A lone tryptophan sits in a loop at one end of the long, mostly helical binding site of a WXG100 family type VII secretion target from Eubacteriales. An 88-residue minibinder was varied against this site in trials, each compared with the best design so far, the baseline. All structures and binding outcomes described here came from computation, and none was measured.

Target sequence: MSELKFDFLTAGQEMERLGETAEKLRQTAAGPYGDTIHELMQGWQGEAGIKFLHKAELLKDKMDSTCMLIVQAKEALHQAAVKAELMEKRAKEIAEDRIGNR

Starting binder and first baseline: MDEEELAALLRLAISFSKSVEAQEEVIEILLRFLKRNSGDSSNPKRIKKILKKLDSELDELINDDDDDDGGEISKFIRFFRKRLIKKK

Folding the sequences together gives this model.
Amino acid sequence: MSELKFDFLTAGQEMERLGETAEKLRQTAAGPYGDTIHELMQGWQGEAGIKFLHKAELLKDKMDSTCMLIVQAKEALHQAAVKAELMEKRAKEIAEDRIGNR
Amino acid sequence: MDEEELAALLRLAISFSKSVEAQEEVIEILLRFLKRNSGDSSNPKRIKKILKKLDSELDELINDDDDDDGGEISKFIRFFRKRLIKKK
Repeated sequence: MSELKFDFLTAGQEMERLGETAEKLRQTAAGPYGDTIHELMQGWQGEAGIKFLHKAELLKDKMDSTCMLIVQAKEALHQAAVKAELMEKRAKEIAEDRIGNR
Repeated sequence: MDEEELAALLRLAISFSKSVEAQEEVIEILLRFLKRNSGDSSNPKRIKKILKKLDSELDELINDDDDDDGGEISKFIRFFRKRLIKKK
């Protein structure tokens, strides 16, 4: 009955890396990117600069959306691990019943 | 263009590069997970859906509509790199 074994250690490492990547993206990329856009808006002159900064803000919105998707991916991996753990518990219970150890 | 403005533009380029690196890393992690769990009976379909969204967003960030325009941020980053290199 051991047909498929879920690698909990590797999945845990992947979940940790996903969380770190989302935090890193938000704190070291998306956040500073937005702050720098605002800094440039204070000193930038002309219509070409305004058009450029508007498109930069659209790109920041995509960075924010990506952060949310990474968090959702971490949650999905967590749910897969929970399901695998439950399946292993049920398999253990079945094996214990077969050896009549009650 | 003064030194403060140039420094700010460099910070934008660095932040954009970090965003691309983060997205590439996440896609690699999800692909490795899906390959390792190809049995699929316990794999959530949600991970495949998220991967498709991330892959689509990465294509938009890296590939403009064409080589010489489209995404002005990518064009700006390449233009900024050229000016920074020539300035050195």

Trial 1 combined K18L and E60D. Lys18, in the binder's first helix, grazed target Thr28 and Ala29, while Glu60, in its second, formed a salt bridge with target Lys62. Predicted affinity decreased sharply. No reliable pose emerged, so a weakened bridge from the shorter aspartate was only a possible cause.

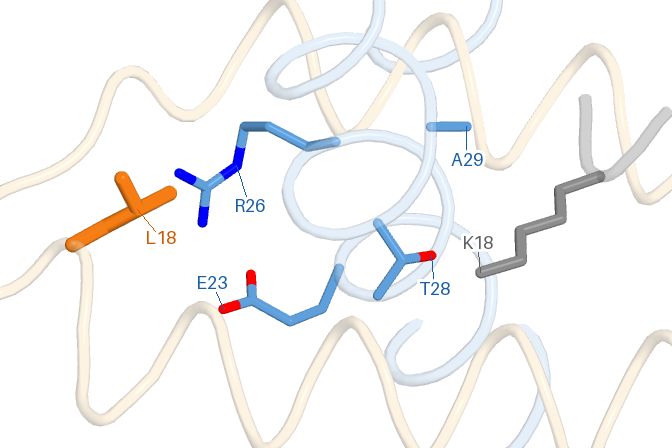
K18L overlaid on the baseline pose near target Thr28 and Ala29, with the old side chain gray, the new one orange and target residues blue. These views use one predicted model apiece and draw its polar contacts as dashes; the text goes by what most predictions agree on, which may be fewer bonds.

Trial 2 made E5I, R11L and E72D. Binder Glu5 brushed target Leu40 and Trp44; Arg11 and the third helix's Glu72 formed salt bridges with target Glu39 and Lys55, respectively. The variant was far inferior by the score and could not be placed with confidence. Leucine cannot form an ion pair and aspartate has less reach than glutamate, so both bridges may have suffered.

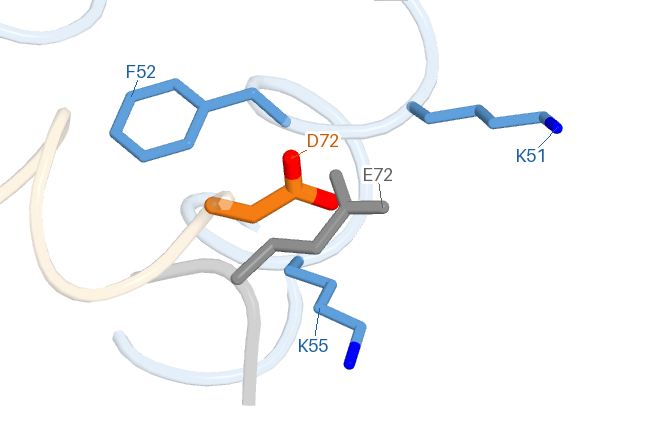
E72D beside target Lys51, Phe52 and Lys55.

In trial 3, S19E changed a serine lying against target Met63, while I73V and F76M changed two third-helix residues resting on target Phe52. This design underperformed badly in silico. Its pose was uncertain, but a charge beside methionine and looser packing around phenylalanine were both plausible costs.

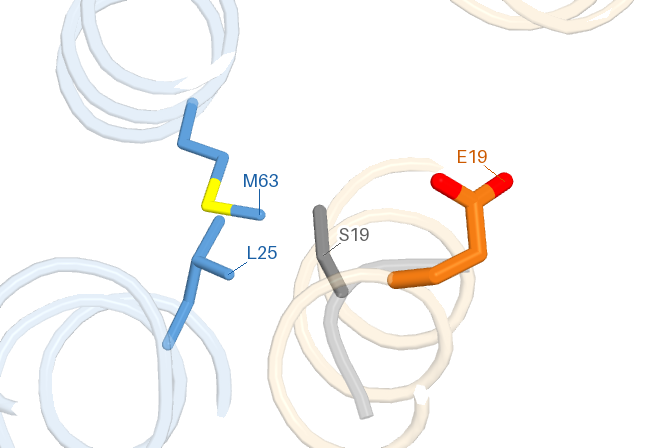
S19E overlaid on the baseline pose near target Leu25 and Met63.

Trial 4 introduced S19A, A22Y and N43E. Binder Ser19 touched target Met63, Ala22 touched target Leu25, and Asn43 in the second helix had no steady partner. Predicted affinity increased, and the variant became the baseline. Ala19 still met Met63, while Tyr22 spread over target Thr21, Lys24 and Leu25 and hydrogen-bonded to Thr28. Glu43 reached target Gln79 and Ala80 and formed a salt bridge with Lys83. Broader packing and new polar partners probably helped, though no substitution could be credited alone.

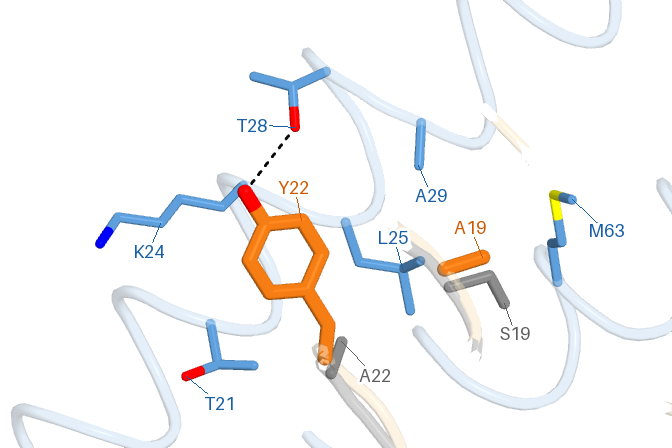
A22Y and S19A among target Thr21, Lys24, Leu25, Thr28 and Met63.

Trial 5 paired E5Q, at a residue skimming target Leu40, with E43R, at the glutamate bridged to target Lys83. The result was about level by the score, and the baseline stood. Both new side chains made only glancing contacts, suggesting that the Lys83 bridge was dispensable.

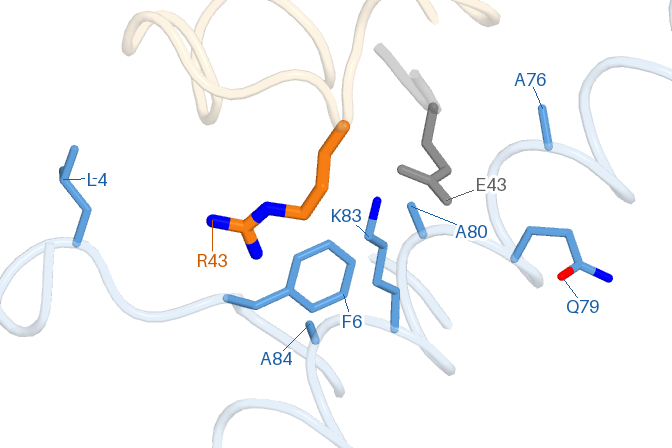
E43R near target Phe6, Gln79, Ala80 and Lys83.

Trial 6 altered the same glutamate with E43Q and added L30R, where the first helix's leucine nestled against target Leu18 and Ala73. A steep decrease in predicted affinity followed, with no dependable pose. Since position 43 had tolerated charge reversal, arginine in a nonpolar patch was the likelier cause.

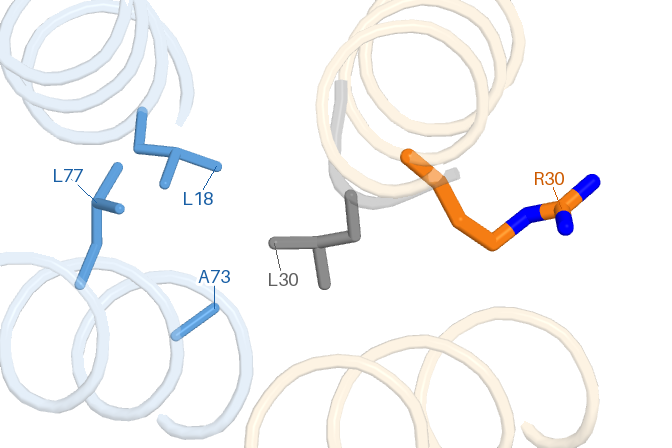
L30R beside target Leu18, Ala73 and Leu77.

Trial 7 made S15E and E57N. Binder Ser15 lay against target Ala29 and Tyr33, and Glu57 hydrogen-bonded to target Ser65 and Thr66. In silico the variant roughly matched the baseline, which was retained. Glu15 touched target Pro32 and hydrogen-bonded to Thr36 and the Tyr33 backbone, while Asn57 kept both partners. The cost of stripping water from glutamate may have offset its new bonds.

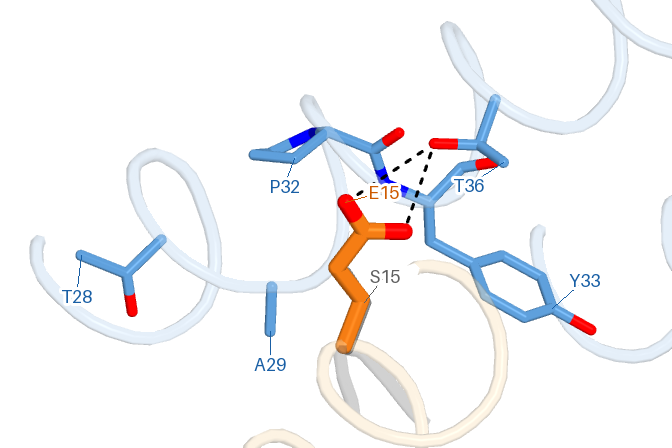
S15E near target Ala29, Pro32, Tyr33 and Thr36.

Trial 8 repeated E57N, opposite target Ser65 and Thr66, with F16S, which removed a ring contacting target Tyr33 and Met63. The pair outperformed the baseline in silico and was carried forward. Ser16 touched only Tyr33. Asn57 kept its hydrogen bonds, leaned on target Lys62 and bonded to its backbone, although binder Glu60 lost its bridge to that lysine. Comparison with trial 7 hinted that removing the ring let the helices settle better, but neither substitution was tested alone.

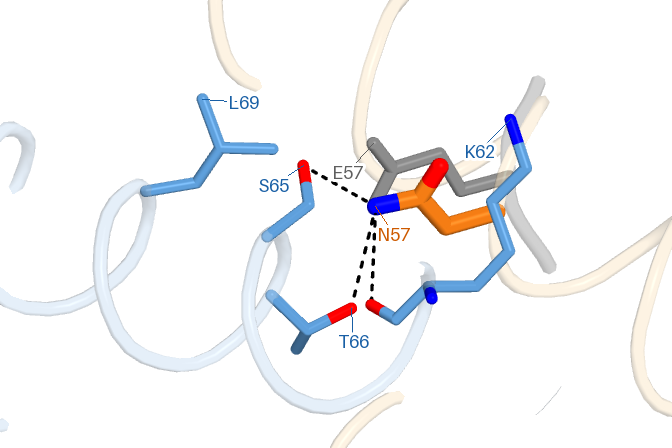
E57N beside target Lys62, Ser65 and Thr66.

Trial 9 combined V26E, N57Q and E60A. Binder Val26 sat among target Leu18, Thr21 and Ile70, Asn57 bonded to target Lys62, Ser65 and Thr66, and Glu60 rested on that same lysine. By the score the variant was greatly inferior. No trustworthy pose was found; burying a carboxylate at position 26 was a likely penalty, perhaps compounded by disruption around Lys62.

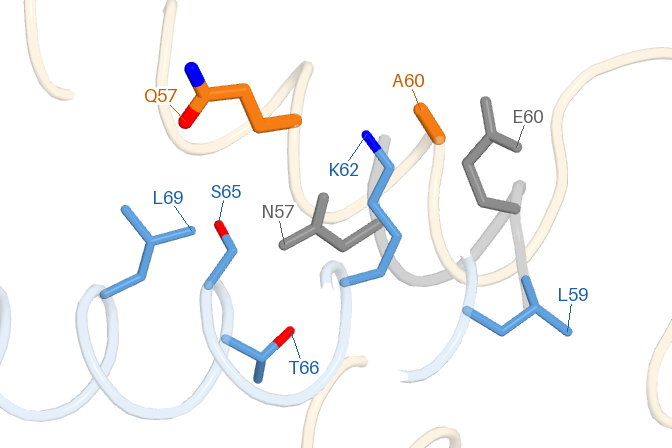
N57Q and E60A overlaid on the baseline pose near target Lys62, Ser65 and Thr66.

Trial 10 brought L9F, N37Y and D69E. Binder Leu9 contacted target Trp44 and Phe52; in the binder's loops, Asn37 grazed target Phe6 and Asp69 had no stable contact. Predicted affinity hardly moved, leaving the baseline in place. Phe9 added target Leu40, Tyr37 lay on target Phe6 and hydrogen-bonded to the neighbouring backbone, and Glu69 remained free. These extra contacts did not explain the lack of gain.

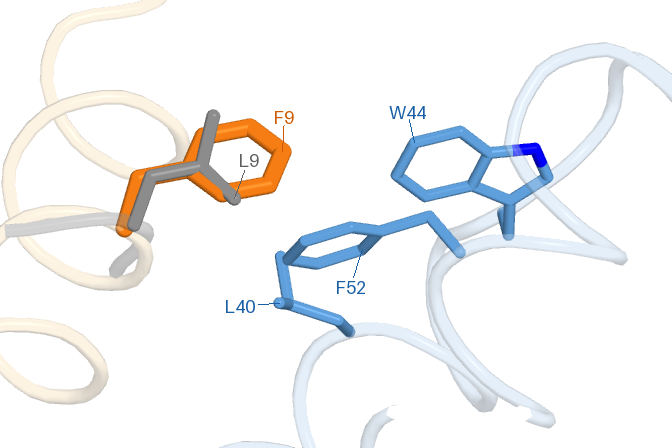
L9F among target Leu40, Trp44 and Phe52.

Trial 11 made S15M, F33M and D64W. Binder Ser15 met target Ala29 and Tyr33, Phe33 met target Phe6 and Leu77, and Asp64 scarcely reached target Lys55. The design underperformed by a wide margin in silico. Met15 added target Pro32 and Trp64 covered a patch around target Phe52 and Leu59, but Met33 traded Phe6 for target Ala11 and Glu14. Binder Tyr22 also lost its hydrogen bond. Disturbance of existing contacts may have outweighed the added surface.

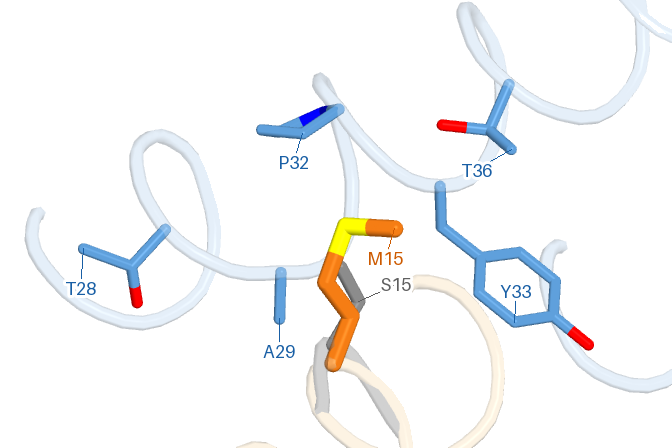
S15M near target Ala29, Pro32 and Tyr33.

In trial 12, V26Q replaced the valine among target Leu18, Thr21 and Ile70, and F33W enlarged the ring against target Phe6 and Leu77. Predicted affinity decreased greatly, and the pose was unresolved. A buried amide, an oversized ring or both could have spoiled the fit.

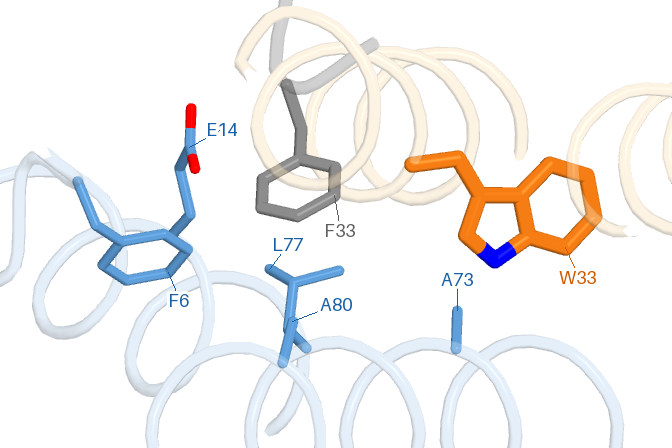
F33W overlaid on the baseline pose near target Phe6, Glu14 and Leu77.

Trial 13 enlarged two first-helix residues through A8L and S15F. The alanine had touched target Leu40, and the serine target Ala29 and Tyr33. Neither superior nor inferior by the score, the variant was set aside. Leu8 added target Thr36 and Glu39, and Phe15 added target Pro32, so this region seemed to accept bulk without rewarding it.

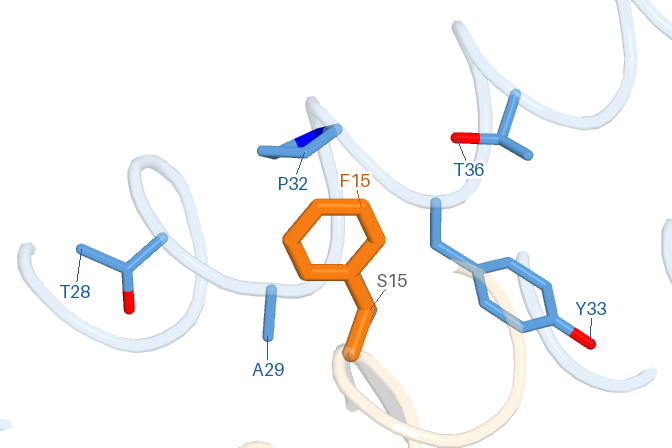
S15F beside target Ala29, Pro32 and Tyr33.

Trial 14 combined S16Y, Y22Q and F33Y. Binder Ser16 touched target Tyr33, Tyr22 lay across the target helix bonded to its Thr28, and Phe33 met target Phe6 and Leu77. The variant underperformed in silico. Tyr16 added target Leu59, but Gln22 lost the hydrogen bond and the new tyrosine at binder position 33 exchanged Phe6 for target Glu14. Either loss, or renewed bulk at position 16, might have been responsible.

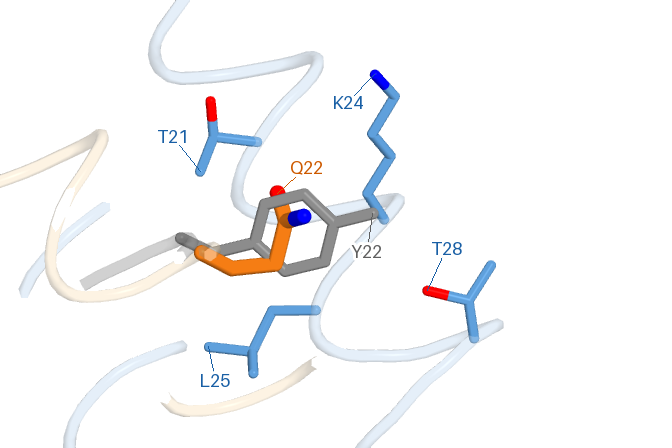
Y22Q among target Thr21, Lys24, Leu25 and Thr28.

Trial 15 made S15A, Y22E and L54F. Binder Ser15 adjoined target Ala29 and Tyr33, Tyr22 bonded to target Thr28, and Leu54 rested on target Thr66 and Leu69. Predicted affinity decreased. Ala15 kept its partners and Phe54 added target Ile70, but Glu22 lacked the Thr28 bond and binder Asn57 lost its bond to target Ser65. Removing the tyrosine or crowding the second helix could account for the decline.

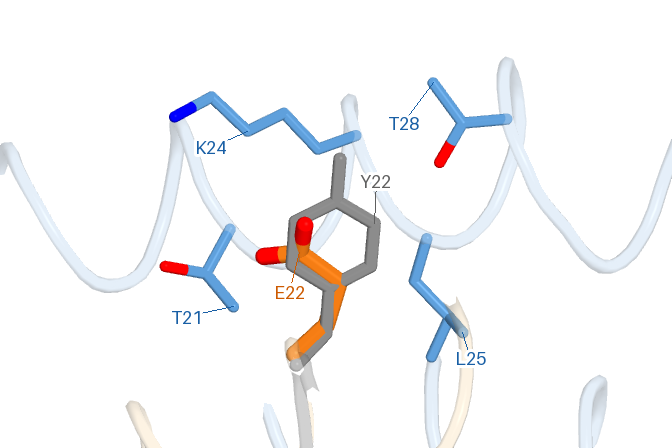
Y22E beside target Thr21, Lys24, Leu25 and Thr28.

Trial 16 introduced E5Q, R11D and L30W. Binder Glu5 brushed target Trp44, Arg11 paired with target Glu39, and Leu30 sat against target Ala73. This design was far inferior by the score. Gln5 bonded to the backbone of target Gly43, and Trp30 reached target Leu18, Ala73, Ala76 and Leu77, but Asp11 lost the salt bridge. An acid near Glu39 and a bulky ring between the helices were both plausible causes.

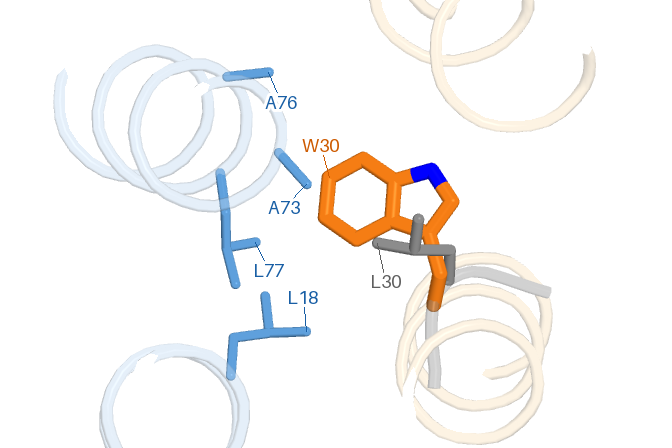
L30W among target Leu18, Ala73, Ala76 and Leu77.

The best design was that of trial 8, carrying F16S, S19A, A22Y, N43E and E57N. It far outperformed the start in silico, and its interface was predicted with confidence.

Final binder: MDEEELAALLRLAISSSKAVEYQEEVIEILLRFLKRNSGDSSEPKRIKKILKKLDSNLDELINDDDDDDGGEISKFIRFFRKRLIKKK

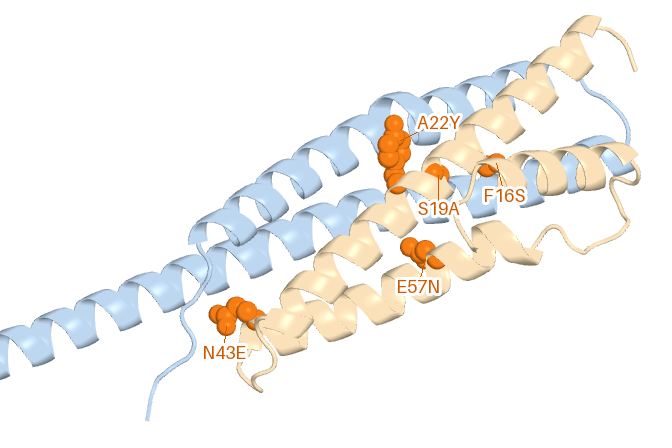
The final complex, with the target pale blue, the binder pale orange and side chains that differ from the start as orange spheres.

Because substitutions were always tested in groups, preferences at single positions remained inferences. The predictions favored a nonpolar core of binder Val26, Ile29, Leu30 and Phe33 against target Phe6, Leu18, Ile70, Ala73 and Leu77, flanked by binder Ile47, Ile50 and Leu54. At the other end, binder Leu9 and Leu12 covered the target's aromatic patch of Tyr33, Trp44 and Phe52. The predictions also favored small residues at binder positions 16 and 19, a tyrosine at 22 reaching target Thr28, a hydrogen-bonding asparagine at 57, and an arginine at 11 opposite target Glu39. Binder positions 8, 9, 15 and 43 allowed some variety. The designs they disfavored put charged or polar side chains in the core, enlarged its residues, replaced binder Phe33 or Tyr22, or gave up the bridge to Glu39.